Editing a nanobody against an antibiotic biosynthesis monooxygenase

The target was an antibiotic biosynthesis monooxygenase from an Acidobacteriota bacterium, possibly a single domain of the protein.

Target sequence: MFIVLYRWRVNSNLEQQFIENWLARTTYFLEKYDSLGSRLHRGSDGIWYSYAQWKSAEQREEAFESELNKISEARQKMQEAIEESLPEIQLETVSDFLILP

Starting nanobody, numbered sequentially along the chain: QVQLQESGGGLVQSGGSLRLSCAASRNSGSIASLGWYRQAPGNQRELVASIIGNGITIYVDSVKGRFTISRDIAENTVYLQMNSLNPEDTAVYYCKGLFESGGRYERYWGKGTQVTVSS

The predicted pose of the binder on its target:
């Protein structure tokens, strides 16, 4: 599995706008390109984290190149809520022992 | 849990039209998407059309221009207008929803409705 960890400082007055548009963008990639989903976290350090899962880096690259215009409004509204984007961290899963409830 | 109830399937001649509907039971939570998948005998289930919570529609290429997806937000109901049907559209059509439950979005499937297009 290929993982991208996103990190953002979000304007506290626009948190709902951020969440709604993050969900729309995440849902589009899941439905159109069979991404493996994502989790959005509010960190105790005040940073927002998103753990996005893909089958491969190539799948993610194809998805981003092919359909960006279809989600441009959601991307724009999400970016309006972002005060700072920290560098993304790309991860490769070595072992997976998550137990879902 | 969310339950999905499909209706509108049936037998139609090539060139004909059908309108599918799918009502979702509503308890709580946000809806990330509602849509339709289909499965013909011997094939894997494939996306036909979907509406995402912000209103964006997605179609598989083979149905673009012939099928139209729409929704009634207040009734949590999604519709698929299928025009210019051909025998290649014959399949069981499944309603699919992504609904929030306990902080997680999960996939829910209807039982399916048969669409048969005769030549």
């Amino acid at each position: 599995m290929f993982i991208v960890l996103y990190r953002w400082r979000v304007n506290s007055n626009l948190e709902q706008q951020f969440i709604e548009n993050w969900l729309a963008r995440t849902t589009y990639f899941l439905e159109k390109y069979d991404s493996l989903g994502s989790r959005l976290h509010r960190g105790s350090d005040g940073i927002w984290y998103s753990y996005a899962q893909w089958k491969s880096a190539e799948q993610r690259e194809e998805a981003f190149e092919s359909e960006l215009n279809k989600i441009s409004e959601a991307r724009q509204k999400m970016q309006e809520a972002i005060e700072e984007s920290l560098p993304e961290i790309q991860l490769e899963t070595v072992s997976d022992f998550l137990i879902l409830p | 849990q969310v339950q999905l109830q499909e209706s509108g399937g049936g037998l139609v001649q090539s060139g004909g039209s059908l309108r599918l509907s799918c009502a979702a039971s509503r308890n709580s939570g946000s809806i990330a998407s509602l849509g339709w998948y289909r499965q013909a005998p011997g094939n894997q289930r494939e996306l036909v059309a979907s509406i995402i919570g912000n209103g964006i529609t997605i179609y598989v290429d083979s149905v673009k221009g012939r099928f139209t997806i729409s929704r009634d937000i207040a009734e949590n109901t999604v519709y698929l207008q299928m025009n210019s049907l051909n025998p290649e559209d014959t399949a069981v059509y499944y309603c699919k929803g992504l609904f929030e439950s306990g902080g997680r979005y999960e996939r829910y499937w209807g039982k399916g409705t048969q669409v048969t297009v005769s030549s």

All structures and binding effects described here were inferred by computation, and none was observed experimentally.

Mutant 1 changed the nanobody's Ser33 to Phe in CDR1 and Thr57 to Asp in CDR2. In the computational screen, the pair was predicted to weaken binding greatly. Ser33 had lain against the target's helical residue Glu31 and formed a hydrogen bond to it, whereas Thr57 had made no consistent contact. The mutant yielded no reliable model of the complex. A bulky phenyl ring cannot replace a hydroxyl as the partner of a carboxylate, which suggests a cause, although the new Asp may also have contributed. The starting design remained the reference, the best design so far and the parent of the next mutant.

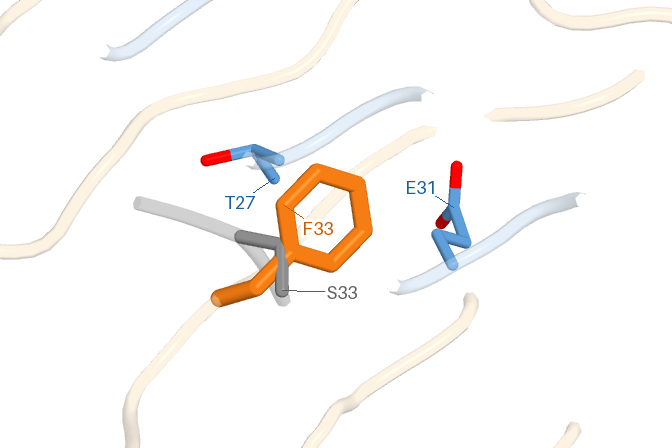
Ser33 to Phe near target Thr27 and Glu31, with the old side chain gray, the new one orange and target residues blue. Each close-up shows one of several predicted models, with close polar atoms joined by dashes; the text goes by what most predictions agree on, which may be fewer bonds.

Mutant 2 tried Ser50 to Thr and Tyr59 to Leu, both in CDR2, and modelled binding rose. Ser50 had donated a hydrogen bond to target Glu31. Thr50 packed against that residue instead, while the nanobody's framework Tyr37 gained a hydrogen bond to it. Leu59 gave up the faint contact of Tyr59 with target Lys32, and the nanobody's Leu98 loosened against target Leu30. The extra methyl group of Thr may have improved the fit around Glu31, but the two edits were not tested separately. Both were carried forward in the new reference.

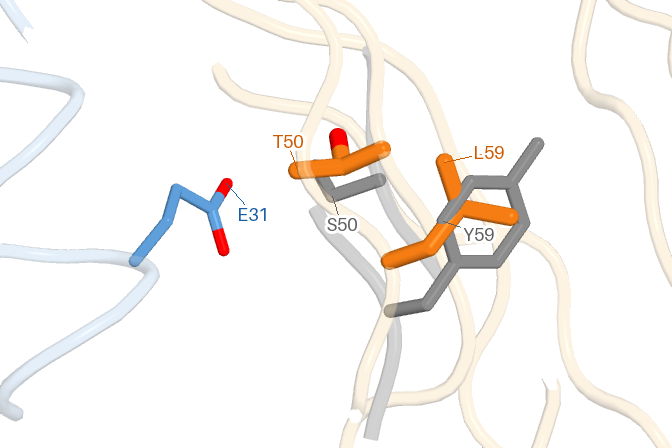
Ser50 to Thr and Tyr59 to Leu, shown with target Glu31.

Mutant 3 changed Tyr105 to Glu in CDR3. Against the target, this form was predicted to perform far worse than the reference. The ring of Tyr105 had rested on Leu23 of the target helix, and with Glu the complex could not be placed with confidence. A carboxylate is costly to withdraw from water and offers a leucine little in return, so the position probably needed a nonpolar surface. The edit was discarded.

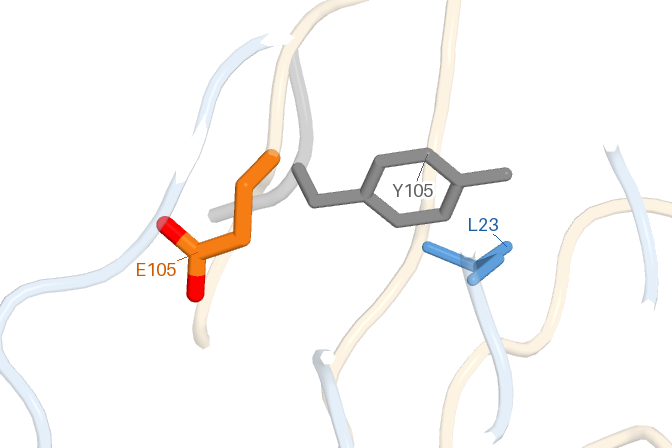
Tyr105 to Glu beside target Leu23.

For mutant 4, with Ile52 to Val in CDR2 and Arg107 to Asp in CDR3, predicted binding deteriorated sharply. Ile52 had packed against target Ala24, Thr27 and Tyr28, while Arg107 had only grazed target Leu30. No dependable complex emerged. Shortening Ile may have left a gap against the helix, and reversing the charge at 107 may have been unfavorable near the acidic Glu31 of the target. Their effects could not be separated, and neither edit was kept.

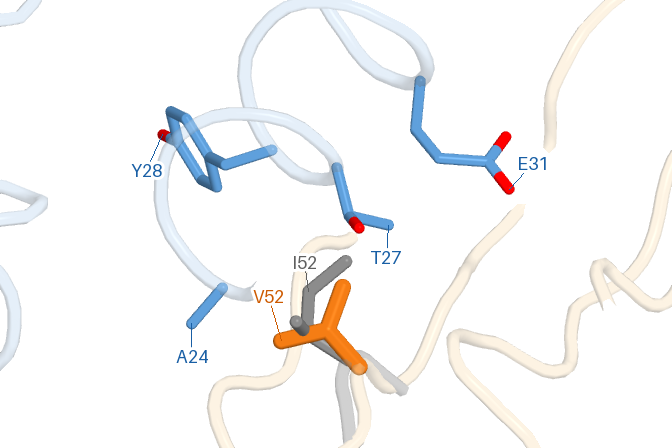
Ile52 to Val, with the mutant laid onto the earlier design's pose, near target Ala24, Thr27, Tyr28 and Glu31.

Mutant 5, Ile52 to Ala, was set against the reference, and its computed binding was far inferior. Again there was no trustworthy pose, but this time one edit was responsible. Ala keeps only a methyl group where the branched Ile had reached across target Ala24, Thr27 and Tyr28. The likely lesson was that this stretch of helix needed substantial hydrophobic bulk against it. Ile52 stayed.

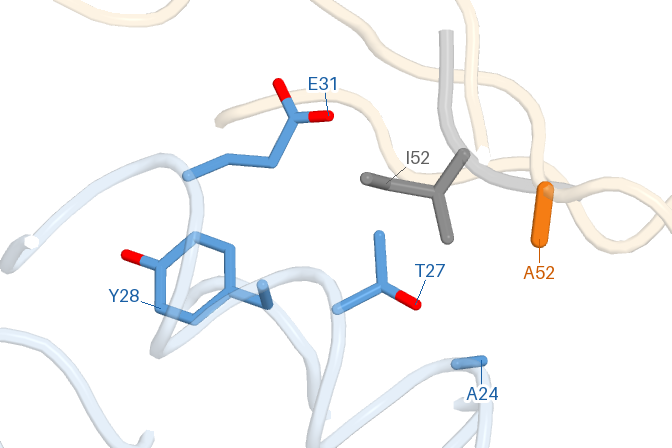
Ile52 to Ala facing target Ala24, Thr27, Tyr28 and Glu31.

Mutant 6 combined Ser33 to Glu with Tyr105 to Gln, and the predicted consequence for complex formation was a large loss. No convincing pose remained. The first edit replaced a hydrogen bond donor to target Glu31 with a like charge, and the second replaced the ring on target Leu23 with a polar amide. Either could plausibly have disrupted the interface, and both were dropped.

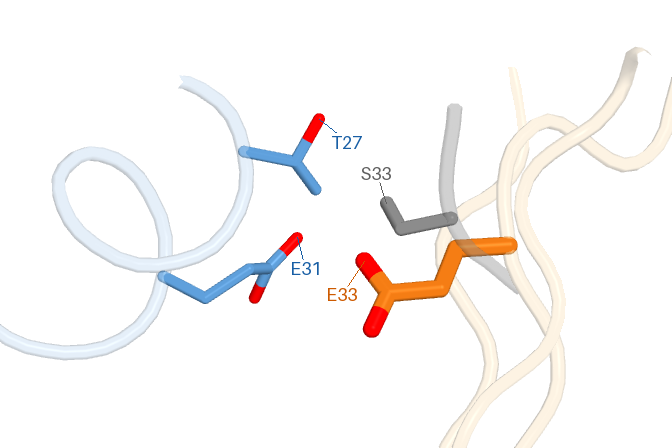
Ser33 to Glu near target Thr27 and Glu31.

Mutant 7 changed Leu98 to Trp in CDR3, an edit predicted to strengthen binding. In the reference, Leu98 only brushed target Thr27, Leu30 and Glu31. Trp98 packed against Leu30, restoring a contact that had faded in mutant 2. The broad indole ring probably covered nonpolar surface that the smaller Leu no longer reached well. Because the edit stood alone, the gain could be assigned to it, and this mutant became the reference.

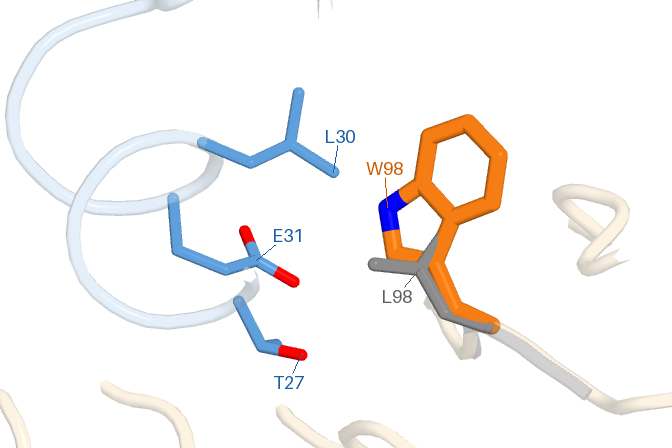
Leu98 to Trp with target Thr27, Leu30 and Glu31.

Mutant 8 tried Ile56 to Thr in CDR2 together with Tyr105 to Trp, and binding rose in the model. Ile56, which had contacted target Tyr28 in the starting design, lay against target Ile71 in the reference. Thr56 packed on Tyr28 once more. Trp105 kept the contact with target Leu23 and presented a larger ring to it. A smaller branched residue may have sat more comfortably beside Tyr28, or the indole may have covered Leu23 better. Both edits passed into the new reference.

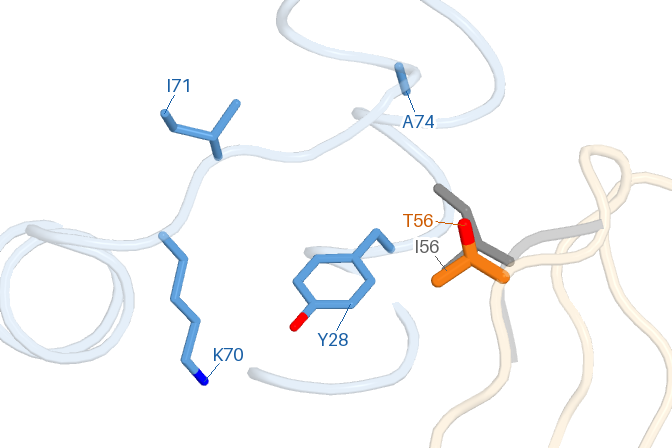
Ile56 to Thr among target Tyr28, Lys70, Ile71 and Ala74.

Mutant 9 carried Asn54 to Met in CDR2 and Trp105 to Met. This form was expected to bind the target far worse than the reference. Asn54 had packed on target Ala24, whereas Met54 made only glancing contact with target Glu20 and Asn21. Met105 still lay on target Leu23, but a flexible chain may be a poor substitute for a flat, rigid ring. The loss could have come from either position, and the reference was retained.

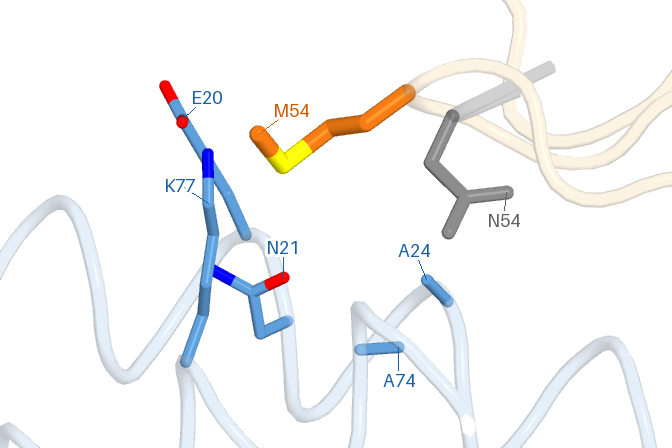
Asn54 to Met with target Glu20, Asn21, Ala24, Ala74 and Lys77.

For mutant 10, with Ile58 to Val in CDR2 and Trp105 to Tyr, predicted binding persisted essentially unchanged. Val58 packed on target Tyr28 and Lys32 just as Ile had, and Tyr105 kept the contact with target Leu23. Unless opposing effects cancelled, both positions tolerated these conservative exchanges. This also cautioned against crediting Trp105 alone for the gain in mutant 8. The reference did not change.

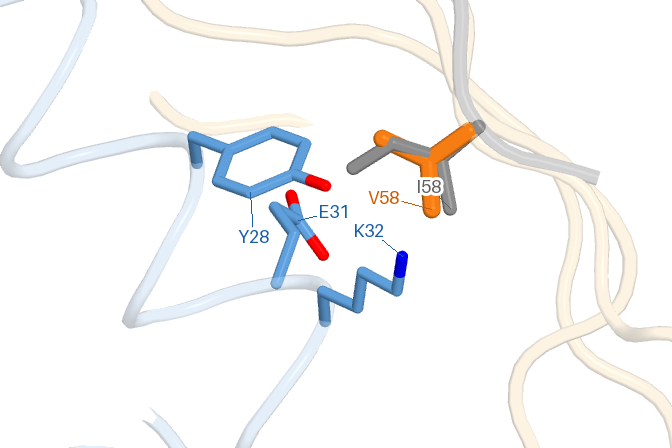
Ile58 to Val beside target Tyr28, Glu31 and Lys32.

Mutant 11, Thr50 to Arg, was compared with the reference, and its modelled binding proved far inferior. Arg50 kept the packing against target Glu31 and added a salt bridge, so the contacts alone did not explain the result. Glu31 was already engaged by the nanobody's Ser33, Tyr37 and Lys96. A long cation may have crowded these partners or been costly to bury near Lys96. An added salt bridge therefore need not improve a design, and Thr50 was kept.

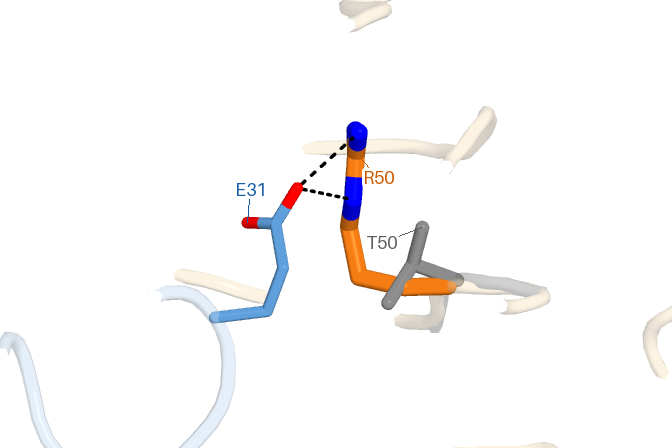
Thr50 to Arg next to target Glu31.

Mutant 12 paired Ser33 to Asn with Ile52 to Val, and the computed effect on complex formation was a heavy loss. Asn33 preserved the hydrogen bond and packing with target Glu31 and also reached target Thr27. Val52 held on to target Ala24 and Thr27 but lost the contacts that Ile made with Tyr28 and Glu31. Elsewhere, the nanobody's Ala32 settled on target Leu23, and Trp98 gained a hydrogen bond to Glu31. The thinner packing at 52 was consistent with mutants 4 and 5, although strain from the larger Asn could not be excluded. Neither edit was adopted.

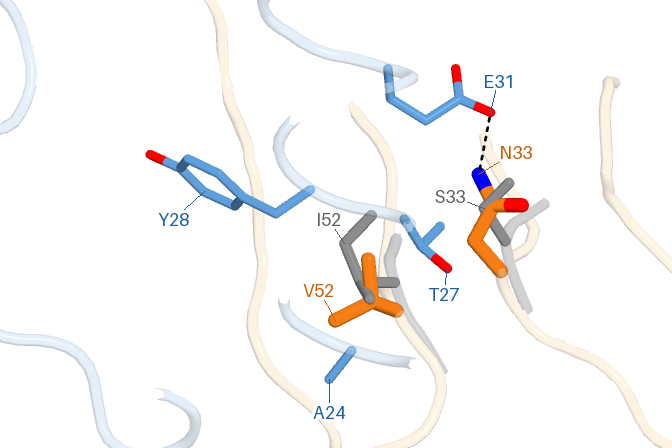
Ile52 to Val and Ser33 to Asn with target Ala24, Thr27, Tyr28 and Glu31.

Mutant 13 changed Thr50 to Lys and, in CDR3, Lys96 to Arg. The screen predicted much weaker binding. Thr50 had packed against target Glu31 and Lys96 had formed a salt bridge with it, but the mutant gave no reliable pose. Arg retains the charge of Lys while differing in size and geometry. Together with a long cation at 50, it may have overfilled the space around the glutamate. The reference stood.

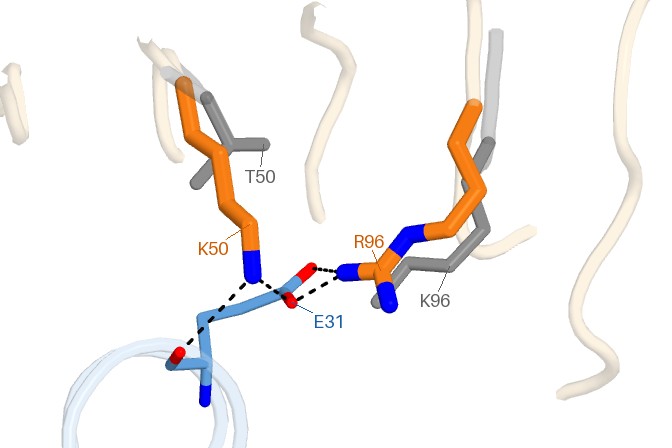
Thr50 to Lys and Lys96 to Arg around target Glu31.

Mutant 14 tried Thr50 to Lys with Trp98 to Tyr, and modelled binding dropped steeply. The complex was too uncertain to reveal what became of the contacts with target Glu31 and Leu30. Tyr offers less nonpolar surface than Trp, but every mutant with a long basic residue at 50 had fared badly, so Tyr98 could not be judged on its own. Both edits were set aside.

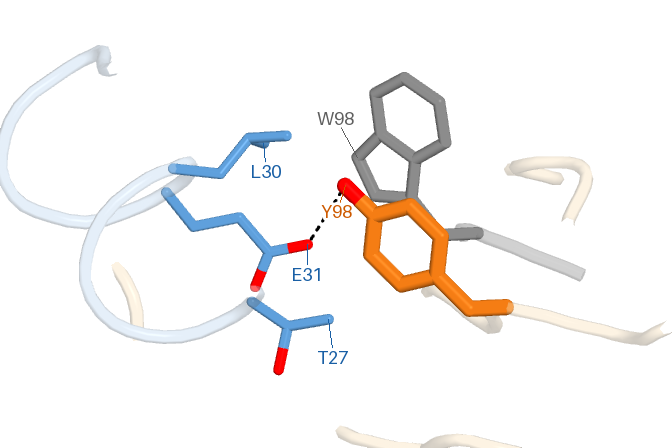
Trp98 to Tyr near target Thr27, Leu30 and Glu31.

Mutant 15 changed Ala32 to Leu in CDR1, and this form was predicted to perform far worse than the reference. Ala32 had lightly touched target Leu23 and Thr27, and Leu packed against both. The nanobody's Arg104 also gained contact with Pro101 in a target loop, but Ile52 lost its packing on target Ala24. The larger side chain may have acted as a wedge, gaining local contact while disturbing the fit of CDR2. It was not retained.

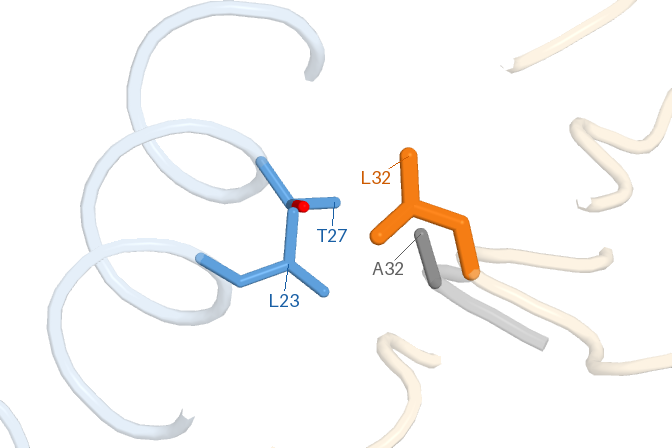
Ala32 to Leu against target Leu23 and Thr27.

For mutant 16, Ala32 to Pro, computed binding deteriorated, though less severely than with Leu. Pro32 also packed on target Leu23 and Thr27, and Trp98 gained a hydrogen bond to target Glu31. These added contacts did not account for the decline. Both replacements suggested that there was little room beyond a methyl group, and Pro may also have constrained the loop backbone. Ala32 remained.

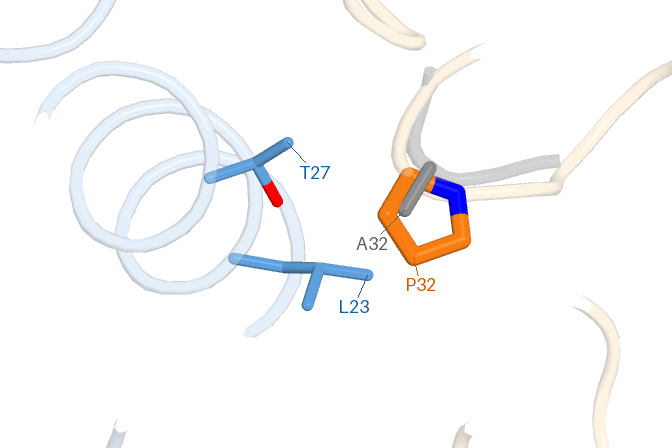
Ala32 to Pro against target Leu23 and Thr27.

The best design overall was mutant 8, which carried Ser50 to Thr, Ile56 to Thr, Tyr59 to Leu, Leu98 to Trp and Tyr105 to Trp. Its interface was modelled with confidence, and it was predicted to bind far better than the starting nanobody.

Final sequence: QVQLQESGGGLVQSGGSLRLSCAASRNSGSIASLGWYRQAPGNQRELVATIIGNGTTILVDSVKGRFTISRDIAENTVYLQMNSLNPEDTAVYYCKGWFESGGRWERYWGKGTQVTVSS

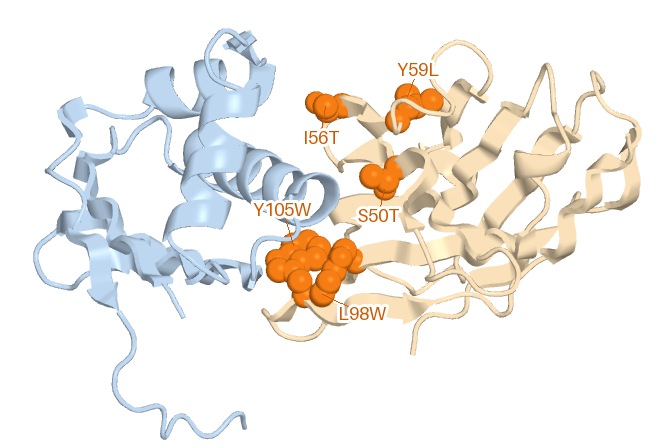
The whole final complex, with the target pale blue, the nanobody pale orange and side chains that differ from the start as orange spheres.

The predictions favored a binder that fitted closely along the target's helical surface from Leu23 to Lys32. At the polar center, target Glu31 was best served by hydrogen bonds from the binder's Ser33 and Tyr37, a salt bridge from Lys96 and compact packing from Thr50. Around it, the models favored Ile52 across target Ala24, Thr27 and Tyr28, Trp98 on target Leu30, and an aromatic ring, Trp or Tyr, at 105 on target Leu23. Asn54 on target Ala24, Thr56 on target Tyr28, and Ile or Val at 58 on target Tyr28 and Lys32 completed the interface.

The clearest things to avoid in the binder, according to single edits, were Leu or Pro in place of the small Ala32, a long cation at 50, loss of bulk at 52 and an acid at 105. Paired edits also argued, less directly, against larger or acidic residues at 33. Throughout, the predictions favored side chains that suited the available space over those that merely added contacts.